# Changing a minibinder against a TerB family protein

The binder covers a largely helical surface of a bacterial TerB family tellurite resistance protein. Leucine, isoleucine, valine and alanine make much of this surface hydrophobic, with charged residues and glycine-containing loops alongside.

Target sequence: MAIDRGSLENSGRMREDRFFLEQDRILVEKLRELRKVEETKQALSEVSGITNQAVLQKLIDLDIHAETVASLAVVPLVEIAWADGRIEDKERAAIMEASAQGGLAKGSPDSQILERWLSHRPGPELLEAWTHYVQGLCEMMGADEREALRRGLLDRARRVAEAAGGFLGLTSGISKSEQRVLDTLEKAFAG

The minibinder has 63 residues, and its second helix makes most of the starting contacts.

Starting sequence: QAKERLKEILRRFAALYKKFKKKLKKSSSTKSKRLIKIIYNLKLTFFLVEFAIIIKAEKKAKQ

The two are predicted to dock like this:
């Protein structure tokens, strides 16, 4: 800022410049947001392979980015881990170790995100995001591949849930979160 | 019982991940790699769900 003309002239010019700059800044911020949404949707499509625009838009609305979309794979795990309202340190440690064996490398962004979700219960919007994500993924598969996965994986998960609940605790041992996750997976496979 | 099921799940995780890495390395096309990743993510989801069910059930049994 050159104060070569004196403070009176600078004050008047700064008021006009400030008002004009404020209007320009608002417009630039709006344009930046629109470009960000399109860039995020394009990047999300490239990373995930999802081409369904409605699914991509739903994920964007839920603040899912290309860098974090793969983390949605653990959302059903997080839902079940919070089924009784809390997660103990031993449970969290066991879950983090299992996820590392599945490819969530210790220290990676995906691992850090999972640990955060296991430390602070996410809102219900996270399961909603996962539902749209899995729908988009299933649309990228052929019907035979989708059905084979449904039979081999979903039936096993239901058998594990039945055995884990035991005959005495079937209704009290199977949480609403477990039922919701399994029902969501079943619906996504259209099976 | 629960410990044996957790060991089986973890062994299946290790095998699944190794198969995924091999398939991804052998894949020559972007569409093929994308499908391989999609299938792995769905399988990973199911394994993690099974793991969590057993972990939470084991906690409940100790109460």
């Amino acid at each position: 800022m050159a104060i070569d003309r004196g403070s009176l002239e600078n004050s008047g010019r700064m008021r006009e410049d400030r008002f004009f700059l404020e209007q320009d800044r608002i417009l630039v911020e709006k344009l930046r947001e629109l470009r960000k949404v399109e860039e995020t949707k394009q990047a999300l499509s490239e990373v995930s392979g999802i081409t369904n625009q409605a699914v991509l838009q739903k994920l964007i609305d839920l603040d899912i980015h290309a860098e974090t979309v793969a983390s949605l794979a653990v959302v059903p795990l997080v839902e079940i881990a919070w089924a009784d309202g809390r997660i103990e340190d031993k449970e969290r440690a066991a879950i983090m170790e299992a996820s590392a064996q599945g490819g969530l490398a210790k220290g990676s962004p995906d691992s850090q995100i999972l640990e955060r979700w296991l430390s602070h219960r996410p809102g219900p919007e996270l399961l909603e995001a996962w539902t749209h994500y899995v729908q988009g993924l299933c649309e990228m598969m052929g019907a035979d591949e989708r059905e084979a996965l449904r039979r081999g994986l979903l039936d096993r998960a239901r058998r594990v849930a039945e055995a884990a609940g035991g005959f005495l605790g079937l209704t009290s041992g199977i949480s609403k979160s477990e039922q919701r996750v399994l029902d969501t997976l079943e619906k996504a496979f259209a099976g | 019982q629960a410990k044996e099921r957790l060991k089986e799940i973890l062994r299946r995780f290790a095998a699944l991940y190794k198969k995924f890495k091999k398939k991804l390395k052998k894949s020559s096309s972007t569409k093929s790699k994308r499908l391989i990743k999609i299938i792995y993510n769905l399988k990973l989801t199911f394994f993690l769900v099974e793991f969590a069910i057993i972990i939470k059930a084991e906690k409940k049994a100790k109460q």

All structures and shifts in binding described here are computed, and none has been checked by measurement. Each mutant is compared with the parent, meaning the best design so far.

## F46Q and F51M

In the binder's second helix, F46 rests on target L153, L154, L185 and F189, and F51 on target A94, I95 and A98. How should this mutant rank against the parent?

Result: Far below it in predicted binding. No reliable complex emerges. Losing both aromatic rings probably weakens hydrophobic packing, though their separate effects are unknown.

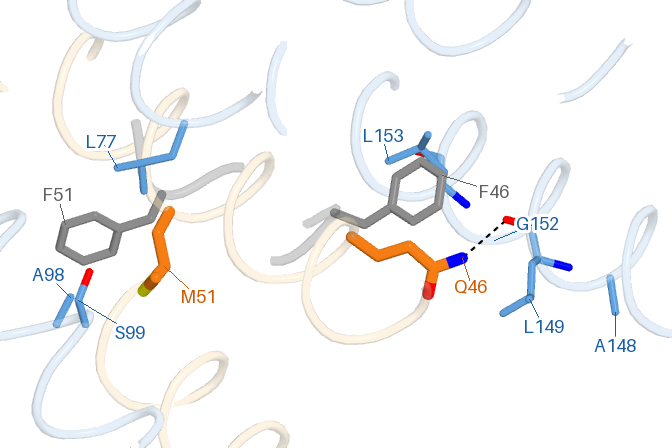
F46Q and F51M, with old side chains gray, new ones orange and target residues blue, including A98, L149 and L153. Dashes in these pictures mark polar contacts in a single prediction; some don't hold up in repeat predictions, and the text doesn't count them.

## F46Y and K56D

Binder F46 gains a hydroxyl among hydrophobic neighbours. K56, whose charge is reversed, forms salt bridges with target D84 and E91 and hydrogen bonds to the backbone of A81 and R86. What is the impact on binding strength?

Result: Predicted strength falls sharply, and the binder's placement is uncertain. Aspartate would likely repel the acidic residues, and the hydroxyl may be costly to bury.

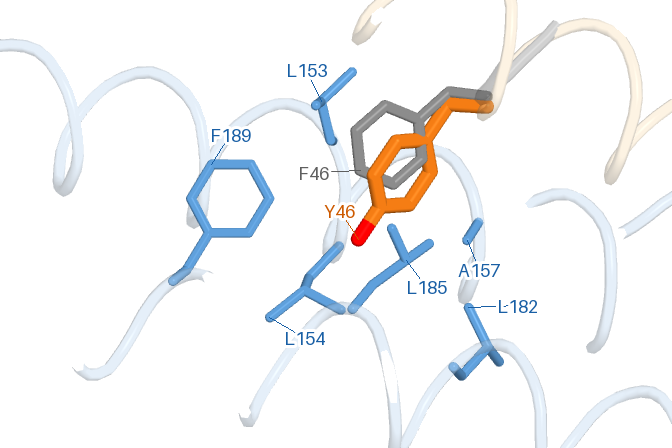
F46Y with target L153, L154, L185 and F189.

## L48Q

Binder L48, in the second helix, lies against target V74 and L77. Is glutamine likely to harm binding?

Result: Yes, severe harm is predicted, with no dependable binding position. A polar amide probably finds few hydrogen-bond partners on this nonpolar patch.

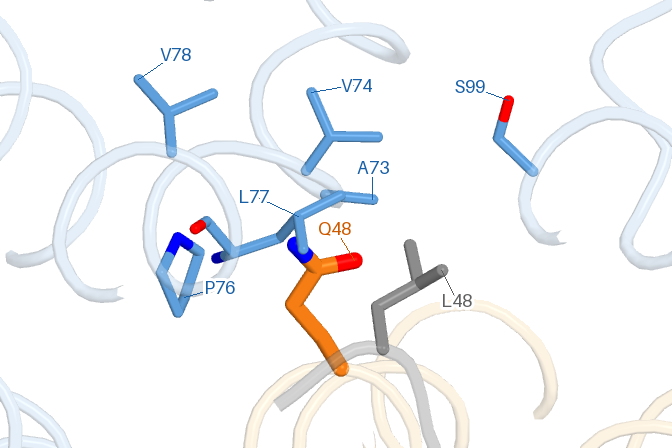
L48Q overlaid on the parent's pose, with target V74, L77 and S99.

## F13Q

F13, in the binder's first helix, touches target A98. How does glutamine affect the bound state?

Result: The modelled bound state is greatly stabilised, and this mutant becomes the parent. Q13 meets target G102, while binder F46 gains contact with target A157, and K60 with target L168. Replacing the bulky ring may let the helices settle more comfortably.

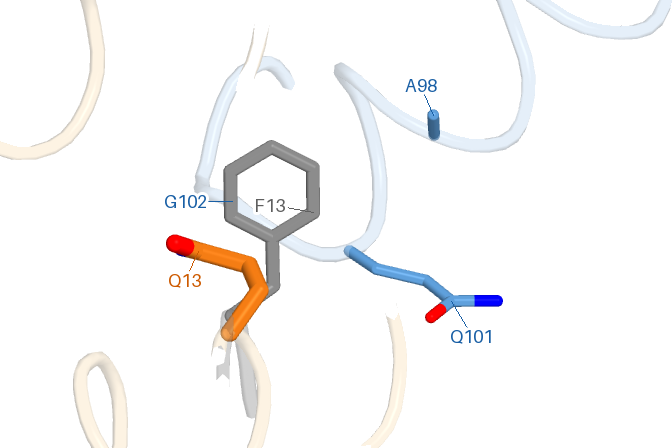
F13Q with target A98, Q101 and G102.

## A52P

Binder A52 sits within the second helix, against target I80. If built, would the proline mutant beat the parent?

Result: Probably not; it is predicted to fall far short, without a convincing complex. Proline lacks the backbone hydrogen needed for helical bonding and likely distorts this helix.

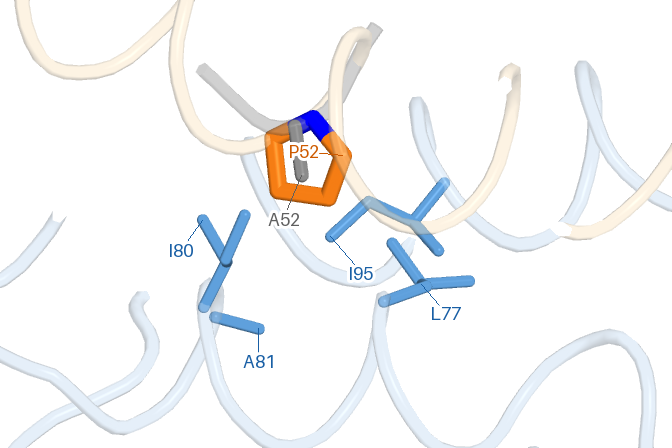
A52P overlaid on the parent's pose, with target L77, I80, A81 and I95.

## E50M and F51H

Binder E50 forms a salt bridge with target R156 and touches V160. Its neighbour F51 covers target A94, I95 and A98. Do these changes push affinity up or down?

Result: Far down, by prediction, leaving the bound arrangement unresolved. Methionine cannot keep the salt bridge, and histidine is smaller and more polar than phenylalanine, so either could contribute.

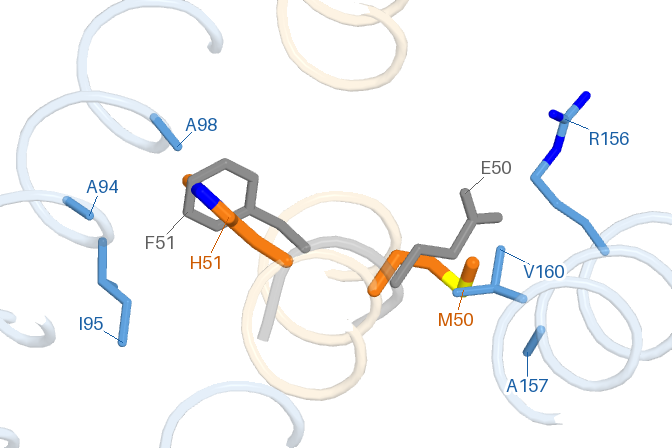
E50M and F51H overlaid on the parent's pose, with target I95, A98, R156 and V160.

## L42A and Q63E

Binder L42, in the second helix, contacts target M141 and F189, while the terminal Q63 only grazes target R86. Where should this mutant rank?

Result: Far below the parent in computed binding, with no trustworthy placement. Lost hydrophobic bulk at position 42 seems the likelier cause, but neither change is tested alone.

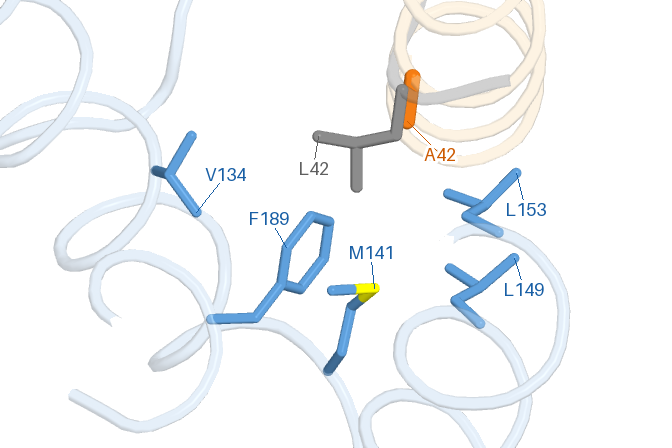
L42A overlaid on the parent's pose, with target M141, L149 and F189.

## L10V and R34V

L10 in the binder's first helix touches target A98, and R34 in the second leans on target G49. What do two valines do to binding strength?

Result: Predicted strength increases, and both changes are carried forward. V10 meets target Q101, while V34 just brushes target E46, S48 and G49. These modest contacts do not clearly explain the gain.

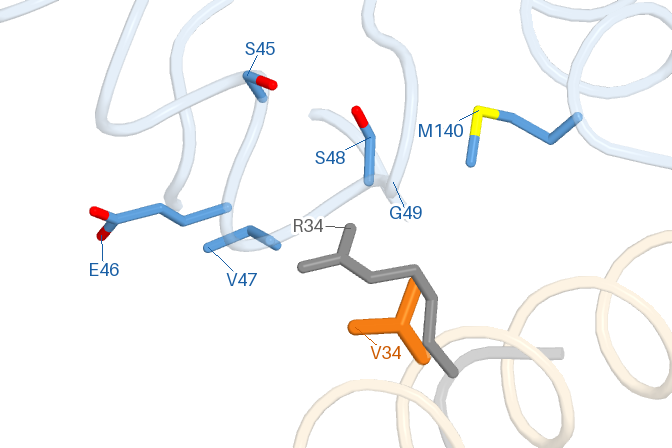
R34V with target E46, S48 and G49.

## T45Y and F46W

Binder T45 hydrogen-bonds to the backbone of target A73 and touches P76. Next to it, F46 contacts target L153, R156 and F189. Are larger side chains likely to be harmful?

Result: Yes, a large loss is expected. Y45 touches target A73 and V74 without the hydrogen bond, and W46 trades target F189 for L185. The binder shifts and its A52 leaves target I80, suggesting that the added bulk fits poorly.

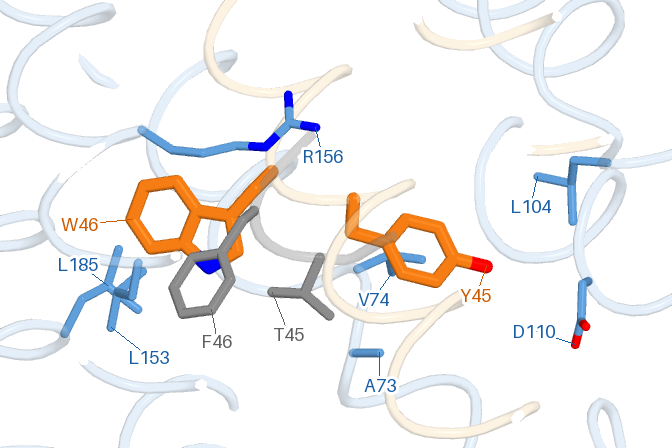
T45Y and F46W with target A73, V74, L153, R156 and L185.

## L6M

L6, in the binder's first helix, makes no consistent target contact. How does methionine affect the bound state?

Result: The modelled bound state is essentially unaltered, and the parent stays. M6 also lacks a regular partner, which probably explains the indifference.

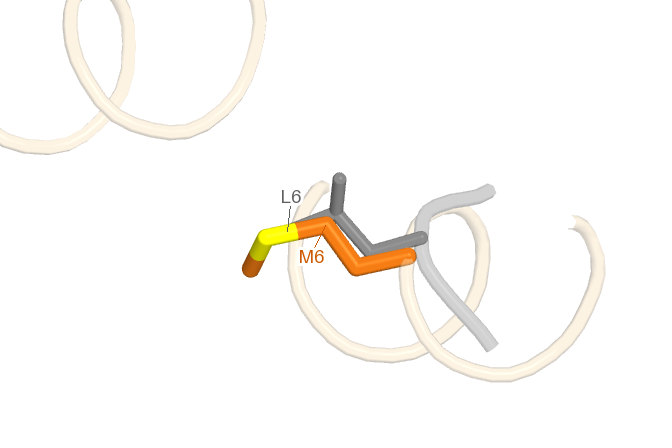
L6M, with no target residue near enough to draw.

## F51Y and I55L

Binder F51 sits on target A94, I95 and A98, and I55, one turn along, on target E91. If built, would this mutant outperform the parent?

Result: Probably not; predicted binding is much weaker. Y51 loses target I95, L55 adds target A94, and the binder moves. The hydroxyl may suit this nonpolar patch poorly, although L55 could share the blame.

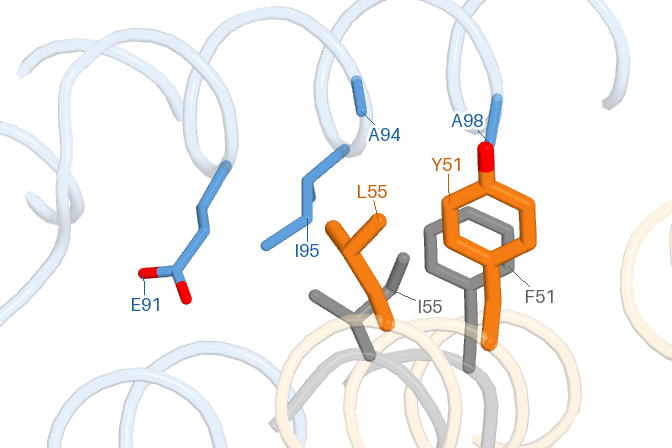
F51Y and I55L with target E91, A94, I95 and A98.

## Q1R and L48I

Q1, at the binder's tip, has no lasting target contact, whereas L48 nestles against target V74, L77 and S99. Does affinity go up or down?

Result: Steeply down in the prediction, which yields no clear binding position. Isoleucine branches closer to the backbone than leucine and may fit badly despite being hydrophobic. An effect of Q1R cannot be excluded.

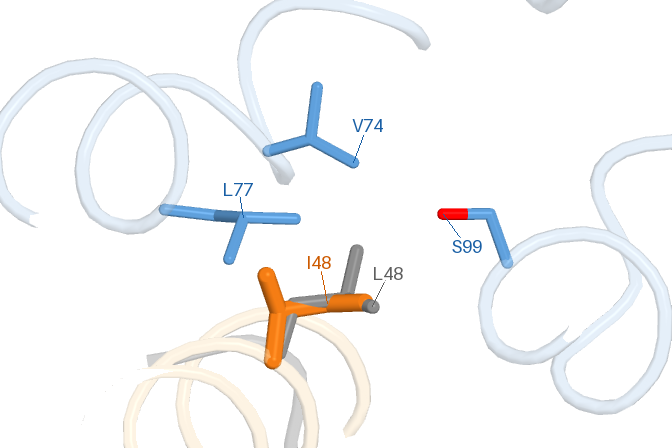
L48I with target V74, L77 and S99.

## N41W

N41, in the binder's second helix, lightly contacts target A70, A73 and Y133. How should the tryptophan mutant rank?

Result: Far below the parent in predicted binding. W41 presses on target A73 and L104, but binder L42, F46 and F47 lose target M141, R156 and A98, respectively. The large ring seems to make its contacts at its neighbours' expense.

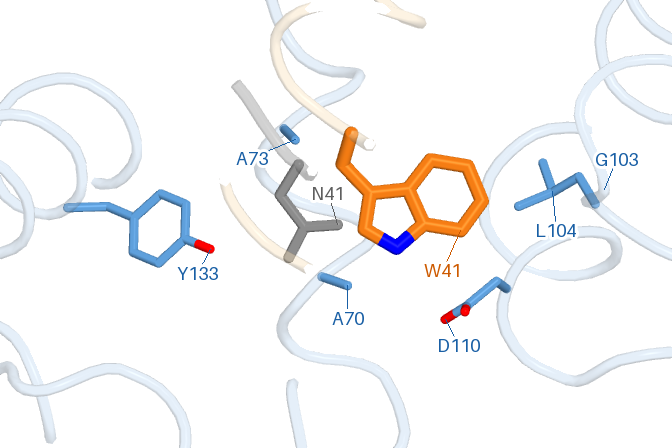
N41W with target A70, A73, L104 and Y133.

## I53L and K60R

Late in the binder's second helix, I53 touches target I80 and V160, while K60 scarcely reaches target S175. What is the impact on binding strength?

Result: Computed strength increases, and both changes join the parent. L53 keeps the old contacts and adds target A157, I174, E178 and L182. R60 forms salt bridges with target D84 and E178 and a hydrogen bond to the backbone of G173. Fuller packing and charge pairing may both help.

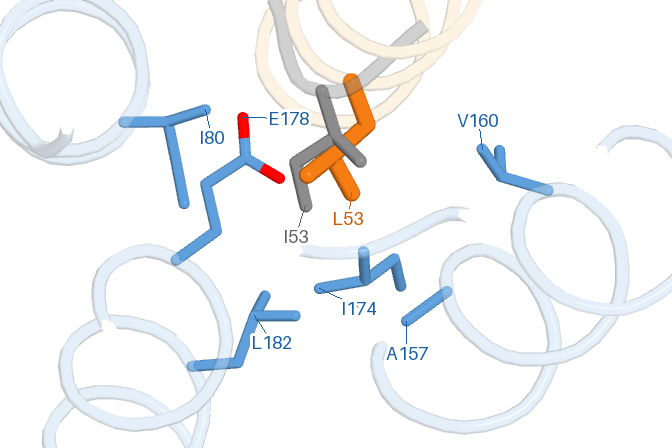
I53L with target I80, A157, V160, I174, E178 and L182.

## E50R

Binder E50 pairs with the positive charge of target R156. Is arginine likely to harm binding?

Result: Yes, weaker binding is predicted. R50 touches target R156, A157 and V160, but the binder shifts and its Y17 loses target G102 and G103. Repulsion in place of a salt bridge probably outweighs the added packing.

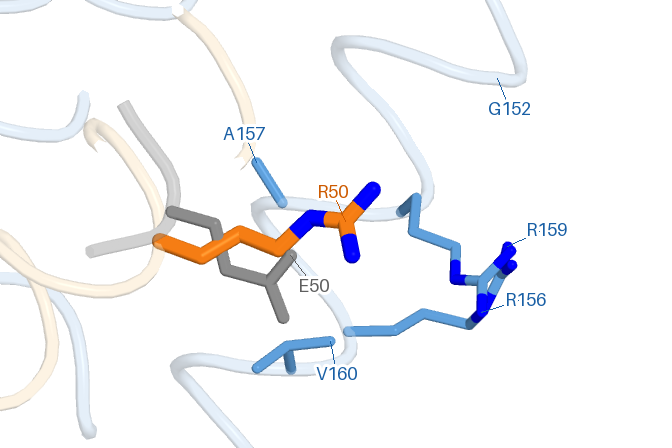
E50R with target R156, A157 and V160.

## F46L

Binder F46 now lies against target L149, G152, L153, R156 and F189. How does leucine affect the bound state?

Result: The modelled bound state is destabilised, so the parent stays. L46 loses target F189 while keeping the other contacts, suggesting that the ring's reach matters.

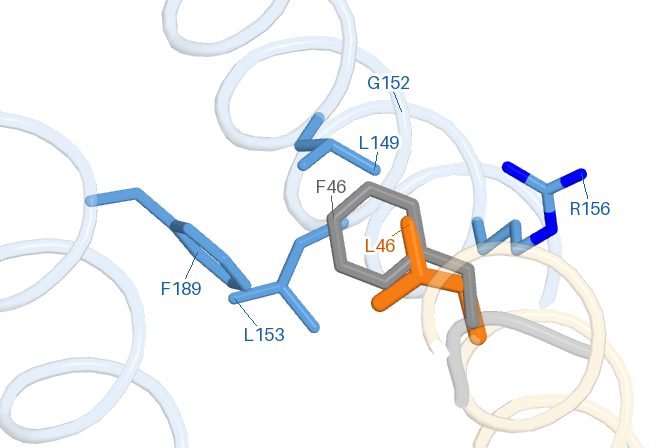
F46L with target L149, G152, L153, R156 and F189.

## What this target wants from a binder

The best design carries L10V, F13Q, R34V, I53L and K60R, and is predicted to bind far better than the starting design.

Final sequence: QAKERLKEIVRRQAALYKKFKKKLKKSSSTKSKVLIKIIYNLKLTFFLVEFALIIKAEKRAKQ

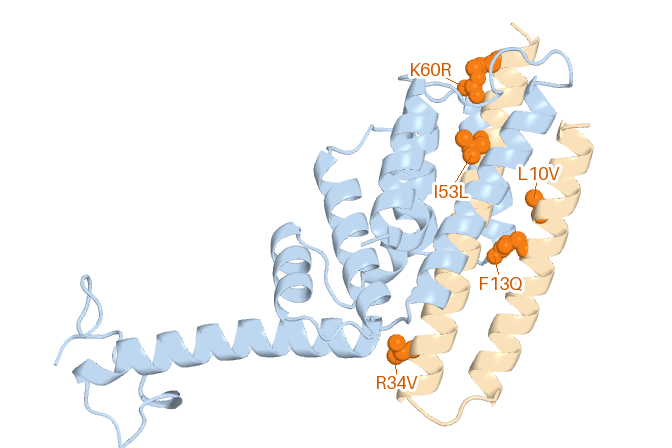
The final complex, with the target pale blue, the binder pale orange and side chains that differ from the start as orange spheres.

The predictions favor a continuous second helix with a closely fitted hydrophobic face. Single changes support binder F46 reaching target F189, and L48 against target V74 and L77. Paired changes suggest, less firmly, leucine at binder positions 42 and 53, phenylalanine at 51 and a hydrogen-bonding threonine at 45.

Around that face, they favor complementary charges: binder E50 beside target R156, K56 beside target E91, and R60 beside target D84 and E178. Glutamine is preferred over phenylalanine at binder position 13, and valines at 10 and 34 are favored as a pair.

In the binder, the predictions argue against proline at 52, a polar amide at 48, tryptophan's bulk at 41 and a positive charge at 50. Even swaps between similar side chains on the hydrophobic face deserve care, because shape appears to matter alongside hydrophobicity.